The target was small ribosomal subunit protein bS6 from a Deltaproteobacteria bacterium.

Target sequence: MRDYESMVLISPDLNPEEAKGVIEDLKRMITSAGGEVVRVEEWGLRDLAYPIKKKTKAYYFLLYFRAKAGFTAEYERNLELREDVLRYLTLRLEDGIPPAKGEEKACSTSTG

Starting binder sequence: RLSRRAIRRLAREAARFLRENGLEDVHVDDDGRVRFRHRDNRYVIDFERGYFIRYDRASGRETRMRAESFSEDNLDLFLLMLLRAVRRNR

Modelled complex:
């Protein structure tokens, strides 16, 4: 299992519920492949620094997930084919998924 | 696979972006890597190998991120994600 951080920009032509639906499809793809969705951060509808496909805004979603090596190629291929996805990038995190803001390891508890 | 010319072009564009966003000591080295500082940490972007590395001064540890399918078309998003990662240590 490897840790990933994936930013997905969704077309402003969708309403917020439709945009969240795209993300739910992605989460299902991850879990169906034996992965785990750790966290999704919704940044909301934001201005783009430059137009993408003639859009000046996008819904920004940041996904943190775990998956087997090789999964991300299929994941990003799926994103590439979707008309409602303007841009994406997935980074492999070699040192783990960062904790959510305010959620840190308070103490060193050995669990294994 | 990026050509050497493409790597240097990406490096110059990345350096401009980082300077505009207030990162310190931003420069491109002889190998086309972008180096900079923020607070007590030093950073390297290696477009040829697809790595972004933080050298944590306090712990002496390296932390890495690697783009799975980097291309010139997603440079803007790459830099946004890196900038957020750099600022996450506040």
């Amino acid at each position: 299992m490897r840790d990933y951080e994936s930013m997905v920009l969704i077309s402003p032509d969708l309403n917020p519920e439709e945009a969240k639906g795209v993300i739910e499809d992605l989460k299902r793809m991850i879990t169906s492949a034996g992965g785990e969705v750790v966290r999704v951060e919704e940044w909301g509808l934001r201005d783009l620094a430059y137009p993408i496909k003639k859009k000046t805004k996008a819904y920004y979603f940041l996904l943190y997930f775990r998956a087997k090596a090789g999964f991300t190629a299929e994941y990003e291929r799926n994103l590439e084919l979707r008309e409602d996805v303007l841009r994406y990038l997935t980074l492999r995190l070699e040192d783990g998924i960062p904790p959510a803001k305010g959620e840190e390891k308070a103490c060193s508890t050995s669990t294994g | 696979r990026l050509s050497r010319r493409a790597i240097r072009r990406l490096a110059r564009e990345a350096a401009r972006f980082l300077r505009e966003n207030g990162l310190e000591d931003v420069h491109v080295d002889d190998d086309g890597r972008v180096r900079f500082r923020h607070r007590d940490n030093r950073y390297v972007i290696d477009f040829e190998r697809g790595y972004f590395i933080r050298y944590d001064r306090a712990s002496g540890r390296e932390t890495r991120m690697r783009a799975e399918s980097f291309s010139e078309d997603n440079l803007d998003l790459f830099l946004l994600m890196l900038l957020r990662a750099v600022r996450r240590n506040r």

All structures and changes in binding described here were computed, and none was measured.

## Step 1: L77D

The complex between the target and the L77D variant was predicted to be held together far less tightly than that of the starting design, which remained the reference. Leu77, in the binder's second helix, had packed against the target's strand residues Met7, Leu9, Arg87, Tyr88 and Leu89. With aspartate there, no reliable bound arrangement emerged. The likely cause was the cost of burying a charge against a largely nonpolar surface.

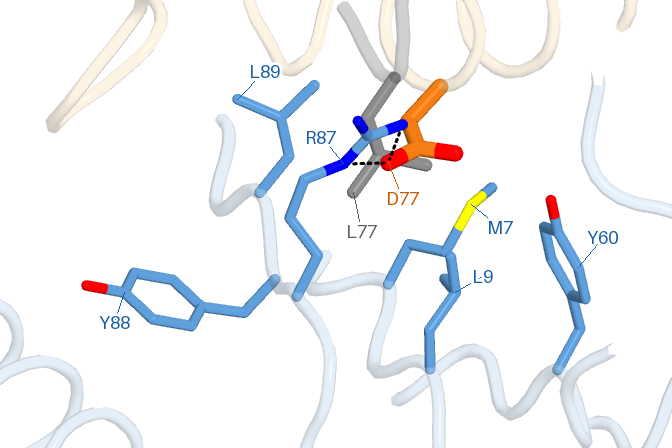
L77D beside target Met7, Leu9, Arg87, Tyr88 and Leu89, with the old side chain in gray, the new one in orange and target residues in blue. Here and below, any dashes link polar atoms that lie close in one sampled model; only those that persist from model to model count as bonds in the text.

## Step 2: R57G, T63S and R84N

The variant carrying R57G, T63S and R84N was predicted to engage the target more strongly than the reference did. Binder loop position 57 made no steady target contact before or after, and Ser63, in the fifth strand, lay against target Asp95 as threonine had. In the second helix, Asn84 kept the packing on target Trp43 but gave up arginine's contact with Leu62 and its salt bridge to Glu41.

Binder Arg88 now paired with Glu41, although it also approached the like-charged target Arg39, and binder Asp76 gained a salt bridge to target Arg87. This rearrangement may have helped, but no substitution could be credited individually. All three were carried forward.

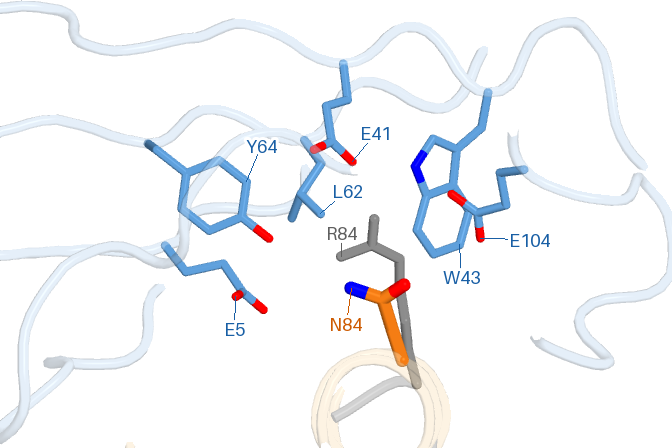
R84N with target Glu5, Glu41, Trp43, Leu62 and Tyr64.

## Step 3: D76E

Introducing D76E brought an improvement in predicted binding, and this variant became the reference. Binder Asp76, in the second helix, had packed on target Ala49 and formed a salt bridge with target Arg87. Glutamate kept only the Ala49 contact, so the contacts did not explain the gain. Its greater helix propensity may have contributed.

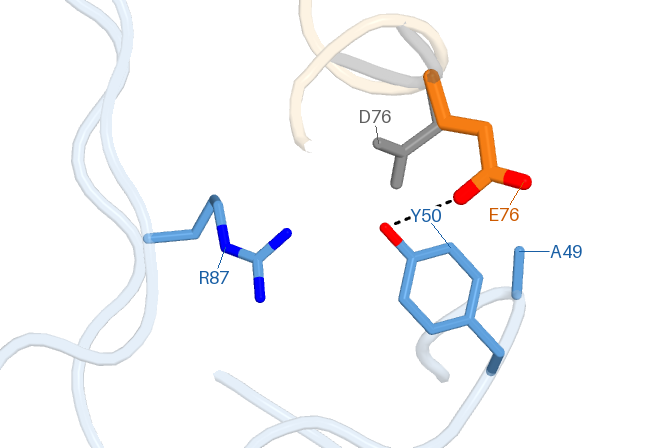
D76E with target Ala49, Tyr50 and Arg87.

## Step 4: N74D

The N74D variant was assessed next, and its predicted binding was on par with that of the reference. At this binder loop position, the similarly shaped aspartate packed on target Leu89 as asparagine had. Elsewhere, binder Glu68 lost its packing on target Tyr4 and Thr72, while binder Arg66 no longer lay close to the like-charged target Arg92. The substitution was not kept.

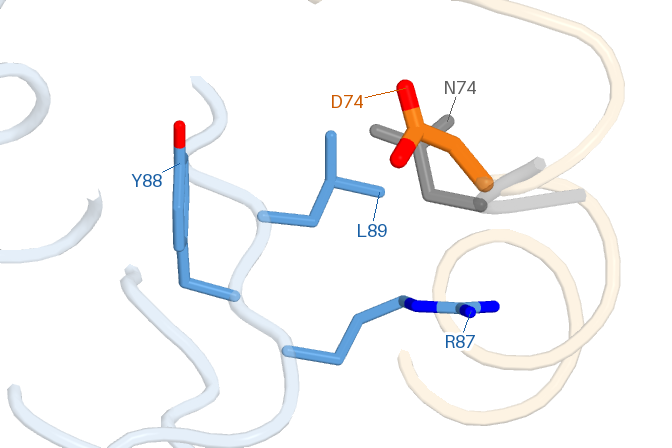
N74D with target Arg87, Tyr88 and Leu89.

## Step 5: R66E, D73G and L77I

With R66E, D73G and L77I together, the modelled complex was about as tight as that of the reference. Glu66, in the binder's fifth strand, kept the backbone hydrogen bonding to target Arg92 and removed a positive charge from beside target Arg2 and Arg92. In the binder loop, Gly73 retained a backbone hydrogen bond to target Arg87 but lost the one to Tyr50. Ile77 covered the same nonpolar patch as leucine, without reaching Arg87.

Binder Asn74 also gained a hydrogen bond to the backbone of target Tyr88, and binder Leu80 lost contact with target Trp43. Gains and losses may have cancelled, and the reference was unchanged.

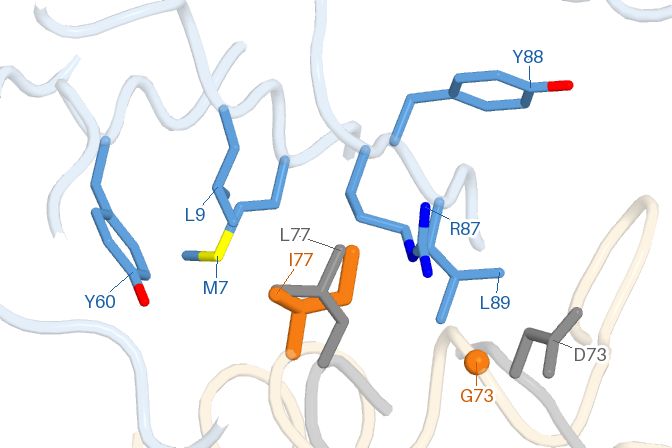
L77I and D73G with target Met7, Leu9, Arg87, Tyr88 and Leu89.

## Step 6: R66Q

The R66Q variant engaged the target more strongly in the prediction than the reference did, and replaced it. Like arginine, Gln66 was joined backbone to backbone with target Arg92. It also packed against that residue, and no longer placed a positive charge near Arg2 and Arg92. Relief of repulsion, together with the added packing, plausibly accounted for the gain. Binder Phe52 also came to rest on target Leu91, and binder Arg64 formed a salt bridge with target Glu94.

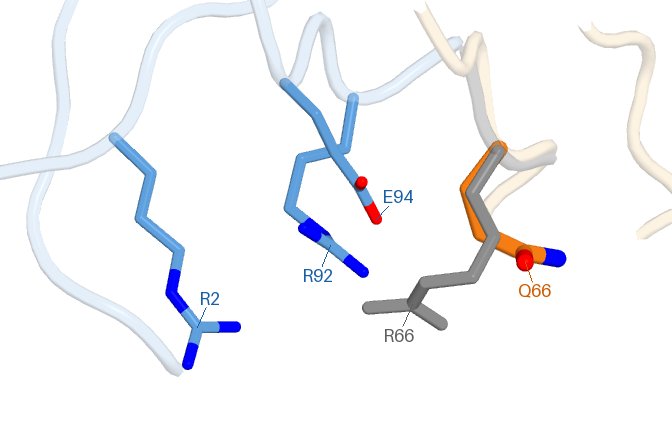
R66Q with target Arg2, Arg92 and Glu94.

## Step 7: L77V

Introducing L77V produced no clear shift in predicted binding. The smaller valine still packed on target Met7, Leu9 and Leu89, but fell short of Arg87 and Tyr88. Binder Asn74 lost contact with target Leu89, as did binder Leu80 with target Trp43. Set beside the aspartate and isoleucine variants, this suggested that nonpolar character mattered more at position 77 than exact size. Leucine was retained.

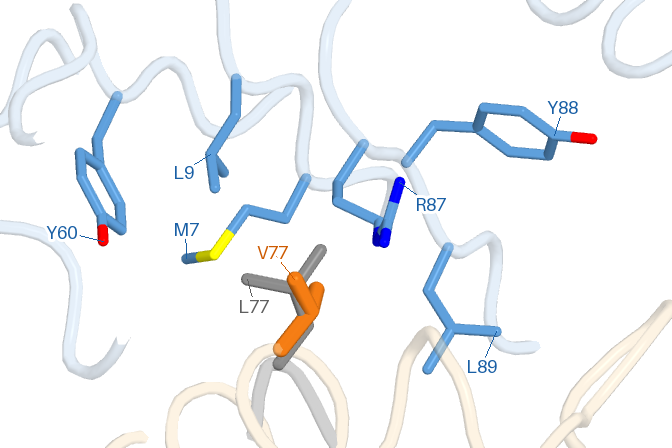
L77V with target Met7, Leu9, Arg87, Tyr88 and Leu89.

## Step 8: L10N, Q66E and L77V

For the combination of L10N, Q66E and L77V, predicted binding was weaker than that of the reference. Position 10, in the binder's first helix, had no steady target contact in either form. Glu66 kept the backbone pairing with target Arg92, but lost glutamine's packing there and sat near the like-charged target Glu94. Val77 behaved as in step 7. Binder Phe52, Ser63 and Leu80 lost their contacts with target Leu91, Asp95 and Trp43, respectively.

Since L77V alone had been tolerated, the other substitutions were the likelier causes. Glu66 may have been repelled by Glu94, or Asn10 may have destabilized the binder's helix, but these effects were not separated. None of the substitutions was kept.

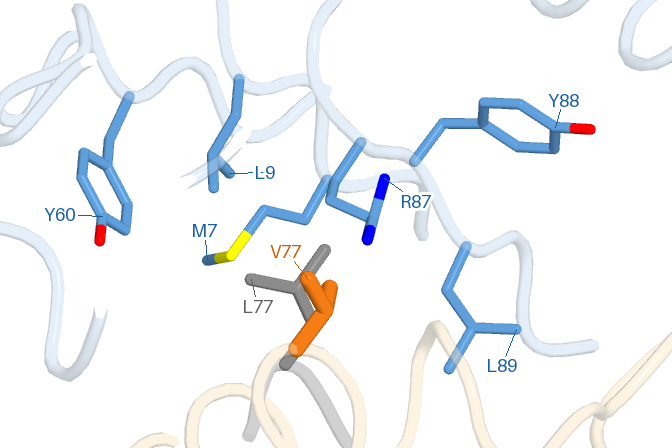
L77V with target Met7, Leu9, Tyr60 and Leu89.

## Step 9: N74H

The complex with the N74H variant was predicted to be about as tight as that with the reference. Histidine preserved the loop's packing on target Leu89 and added a hydrogen bond to the backbone of target Tyr88. Binder Arg88 gained contact with target Lys101, while binder Phe52 left target Leu91. The new hydrogen bond brought no evident net benefit, and asparagine stayed.

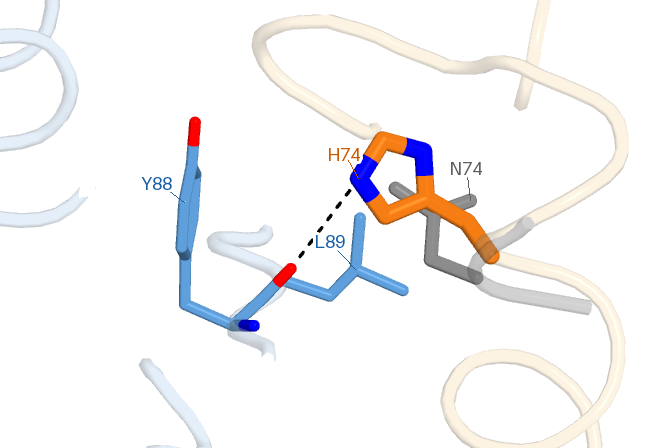
N74H with target Tyr88 and Leu89.

## Step 10: D73G

The D73G variant was computed to engage the target about as strongly as the reference did. Binder residue 73 reached target Arg87 through a backbone hydrogen bond, which glycine preserved. The aspartate side chain therefore appeared dispensable, although removing it offered no advantage and the substitution was not adopted.

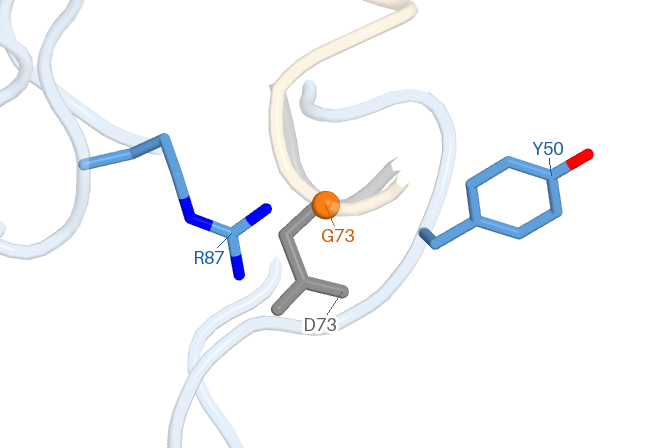
D73G with target Tyr50 and Arg87.

## Step 11: E62P, N74H and L80I

Introducing E62P, N74H and L80I left predicted binding essentially where it was. Position 62, in the binder's fifth strand, had no steady target contact as glutamate or proline, and His74 repeated its contacts from step 9. In the second helix, Leu80 had packed on target Met7, Trp43 and Tyr60, whereas Ile80 met only Trp43. The reduced packing was either inexpensive or offset by the other changes. The reference stood.

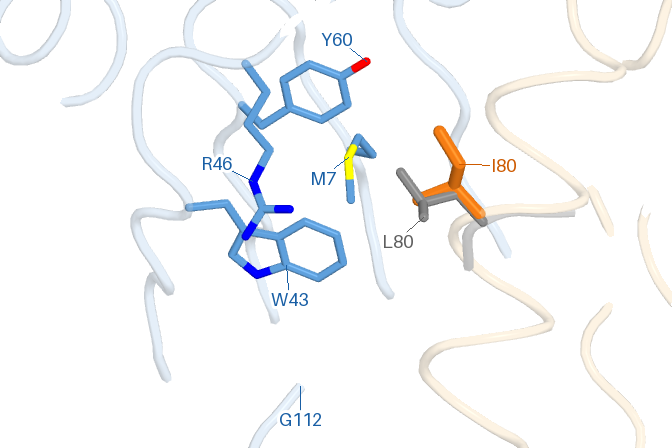
L80I with target Met7, Trp43 and Tyr60.

## Step 12: F78E, N84I and R88F

The variant assessed here carried F78E, N84I and R88F, and its predicted binding was far weaker than that of the reference. All three positions lay in the binder's second helix. Phe78 had packed on target Leu89 and Leu91, and Asn84 on target Trp43. Arg88 had formed a salt bridge with target Glu5, hydrogen-bonded to Tyr64 and rested on Pro98.

The variant could not be placed on the target with confidence and was discarded. A carboxylate facing the leucines was probably unfavorable, and phenylalanine could not reproduce arginine's polar interactions, but the loss could not be assigned to any single substitution.

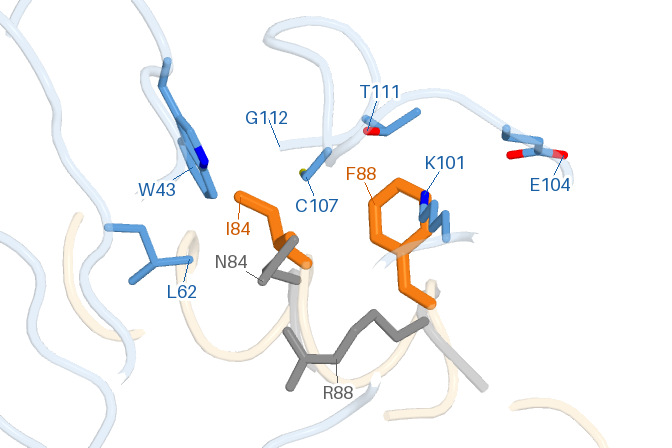
R88F and N84I, with the variant superimposed on the reference's bound position, shown with target Trp43, Leu62, Lys101 and Glu104.

## Step 13: L80I

With L80I alone, the modelled complex was about as tight as that of the reference. Isoleucine packed on target Met7 and Trp43 but no longer touched Tyr60. As in step 11, a differently branched nonpolar side chain seemed to serve, and the Tyr60 contact appeared inessential. Leu80 was retained.

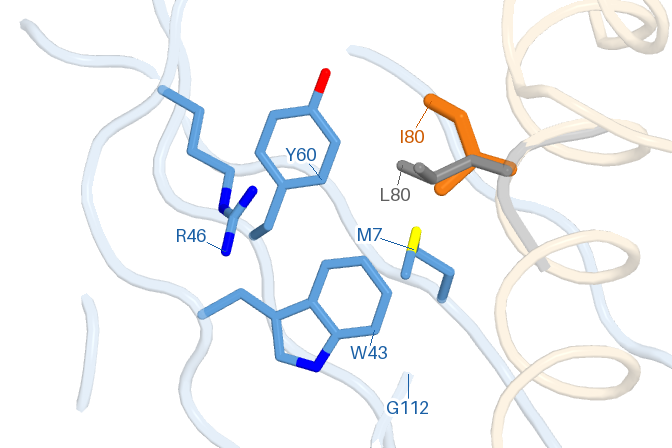
L80I with target Met7, Trp43 and Tyr60.

## Step 14: R87M

The binder's R87M variant was predicted to engage the target about as strongly as the reference did. Neither side chain at this second-helix position made a steady target contact, which fitted the outcome. A salt bridge appeared between binder Glu68 and target Arg92, without evident benefit. The substitution was not kept.

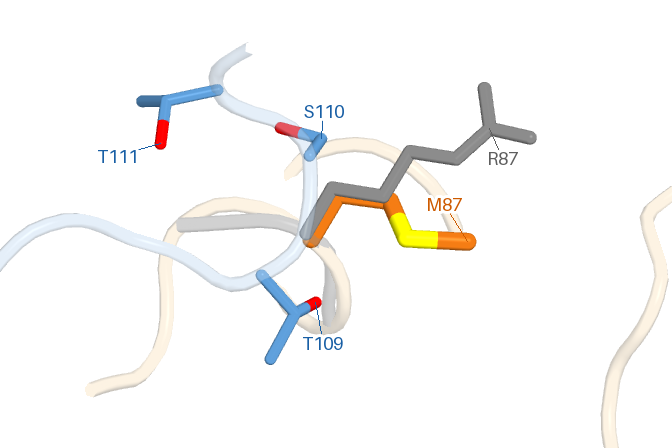
R87M with target Thr109, Ser110 and Thr111.

## Step 15: D30G, D73G and L80I

Introducing D30G, D73G and L80I gave no appreciable shift in predicted binding. Binder loop residue 30 had no steady target contact before or after. Gly73 kept its backbone hydrogen bond to target Arg87, Ile80 again packed on target Met7 and Trp43 without Tyr60, and binder Phe52 lost contact with target Leu91. D73G and L80I, each tolerated alone, were thus also tolerated together. The reference was unchanged.

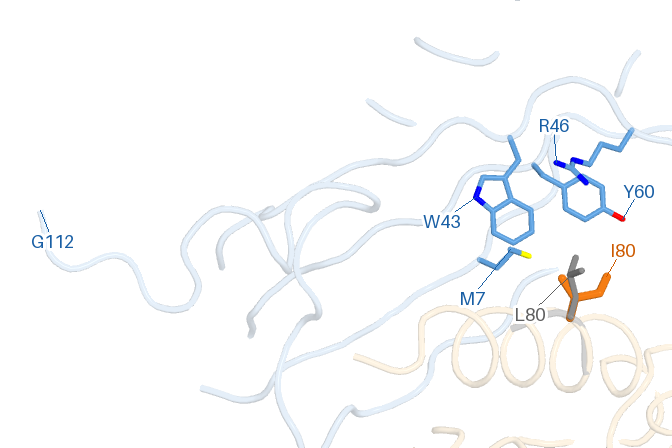
L80I with target Met7, Trp43 and Tyr60.

## Step 16: E68R

When the E68R variant was assessed, its predicted binding was weaker than that of the reference. Binder Glu68, in the loop after the fifth strand, had packed on target Tyr4, Thr72 and Thr90, with hydrogen bonds to Thr72 and, backbone to backbone, to Thr90. Arginine kept the hydrogen bonds and the Thr72 packing, but no longer packed on Tyr4 or Thr90. Binder Phe52 and Arg88 also lost contact with target Leu91 and Pro98, respectively.

The longer side chain may have fitted poorly, and its positive charge may have been unwelcome near target Arg92. Glutamate was retained.

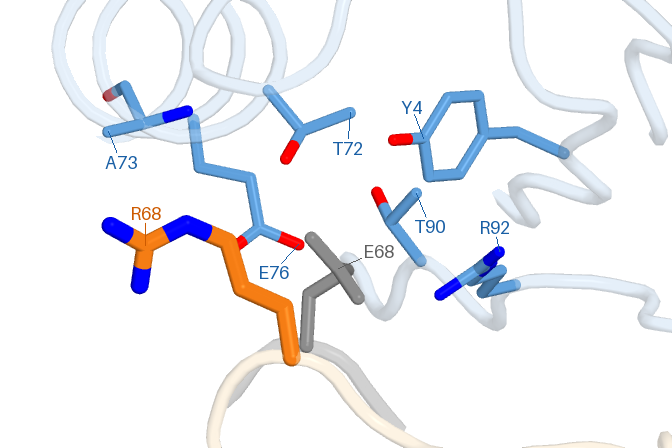
E68R with target Tyr4, Thr72, Thr90 and Arg92.

## Resulting design and the target's preferences

The best design was the reference established in step 6, carrying R57G, T63S, R66Q, D76E and R84N. Its interface was modelled with confidence, and its predicted binding was far stronger than that of the starting design.

Final binder sequence: RLSRRAIRRLAREAARFLRENGLEDVHVDDDGRVRFRHRDNRYVIDFERGYFIRYDGASGRESRMQAESFSEDNLELFLLMLLNAVRRNR

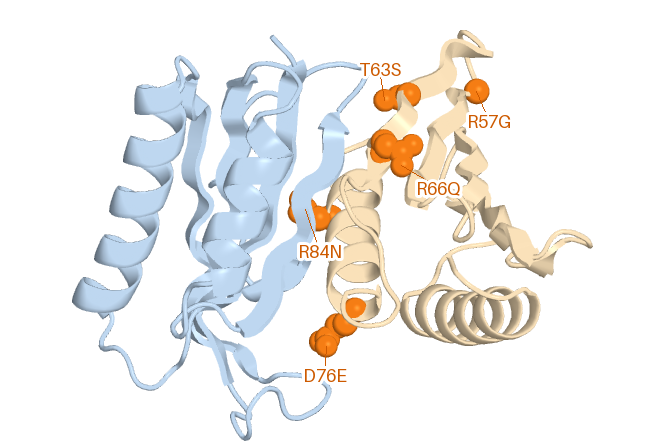
The whole final complex, with the target in pale blue, the binder in pale orange and side chains that differ from the start as orange spheres.

The predictions favored a nonpolar helical face, formed by binder Leu77, Phe78, Leu80 and Met81, over target Met7, Leu9, Trp43, Leu89 and Leu91. Valine or isoleucine was tolerated at 77, and isoleucine at 80. Around this face, the favored design had glutamate rather than aspartate at 76, asparagine at 84 against target Trp43, and arginine at 88 paired with target Glu5, although the last two were never varied alone.

The other main attachment was backbone pairing of binder residues 64, 66 and 68 with target Glu94, Arg92 and Thr90. Neutral glutamine was favored at 66, between target residues of opposite charge, and glutamate over arginine at 68. Binder loop positions 73 and 74 were permissive among the residues tried. The predictions argued for avoiding aspartate at 77, arginine at 66 or 68, and the combination of an acidic residue at 78 with nonpolar replacements at 84 and 88.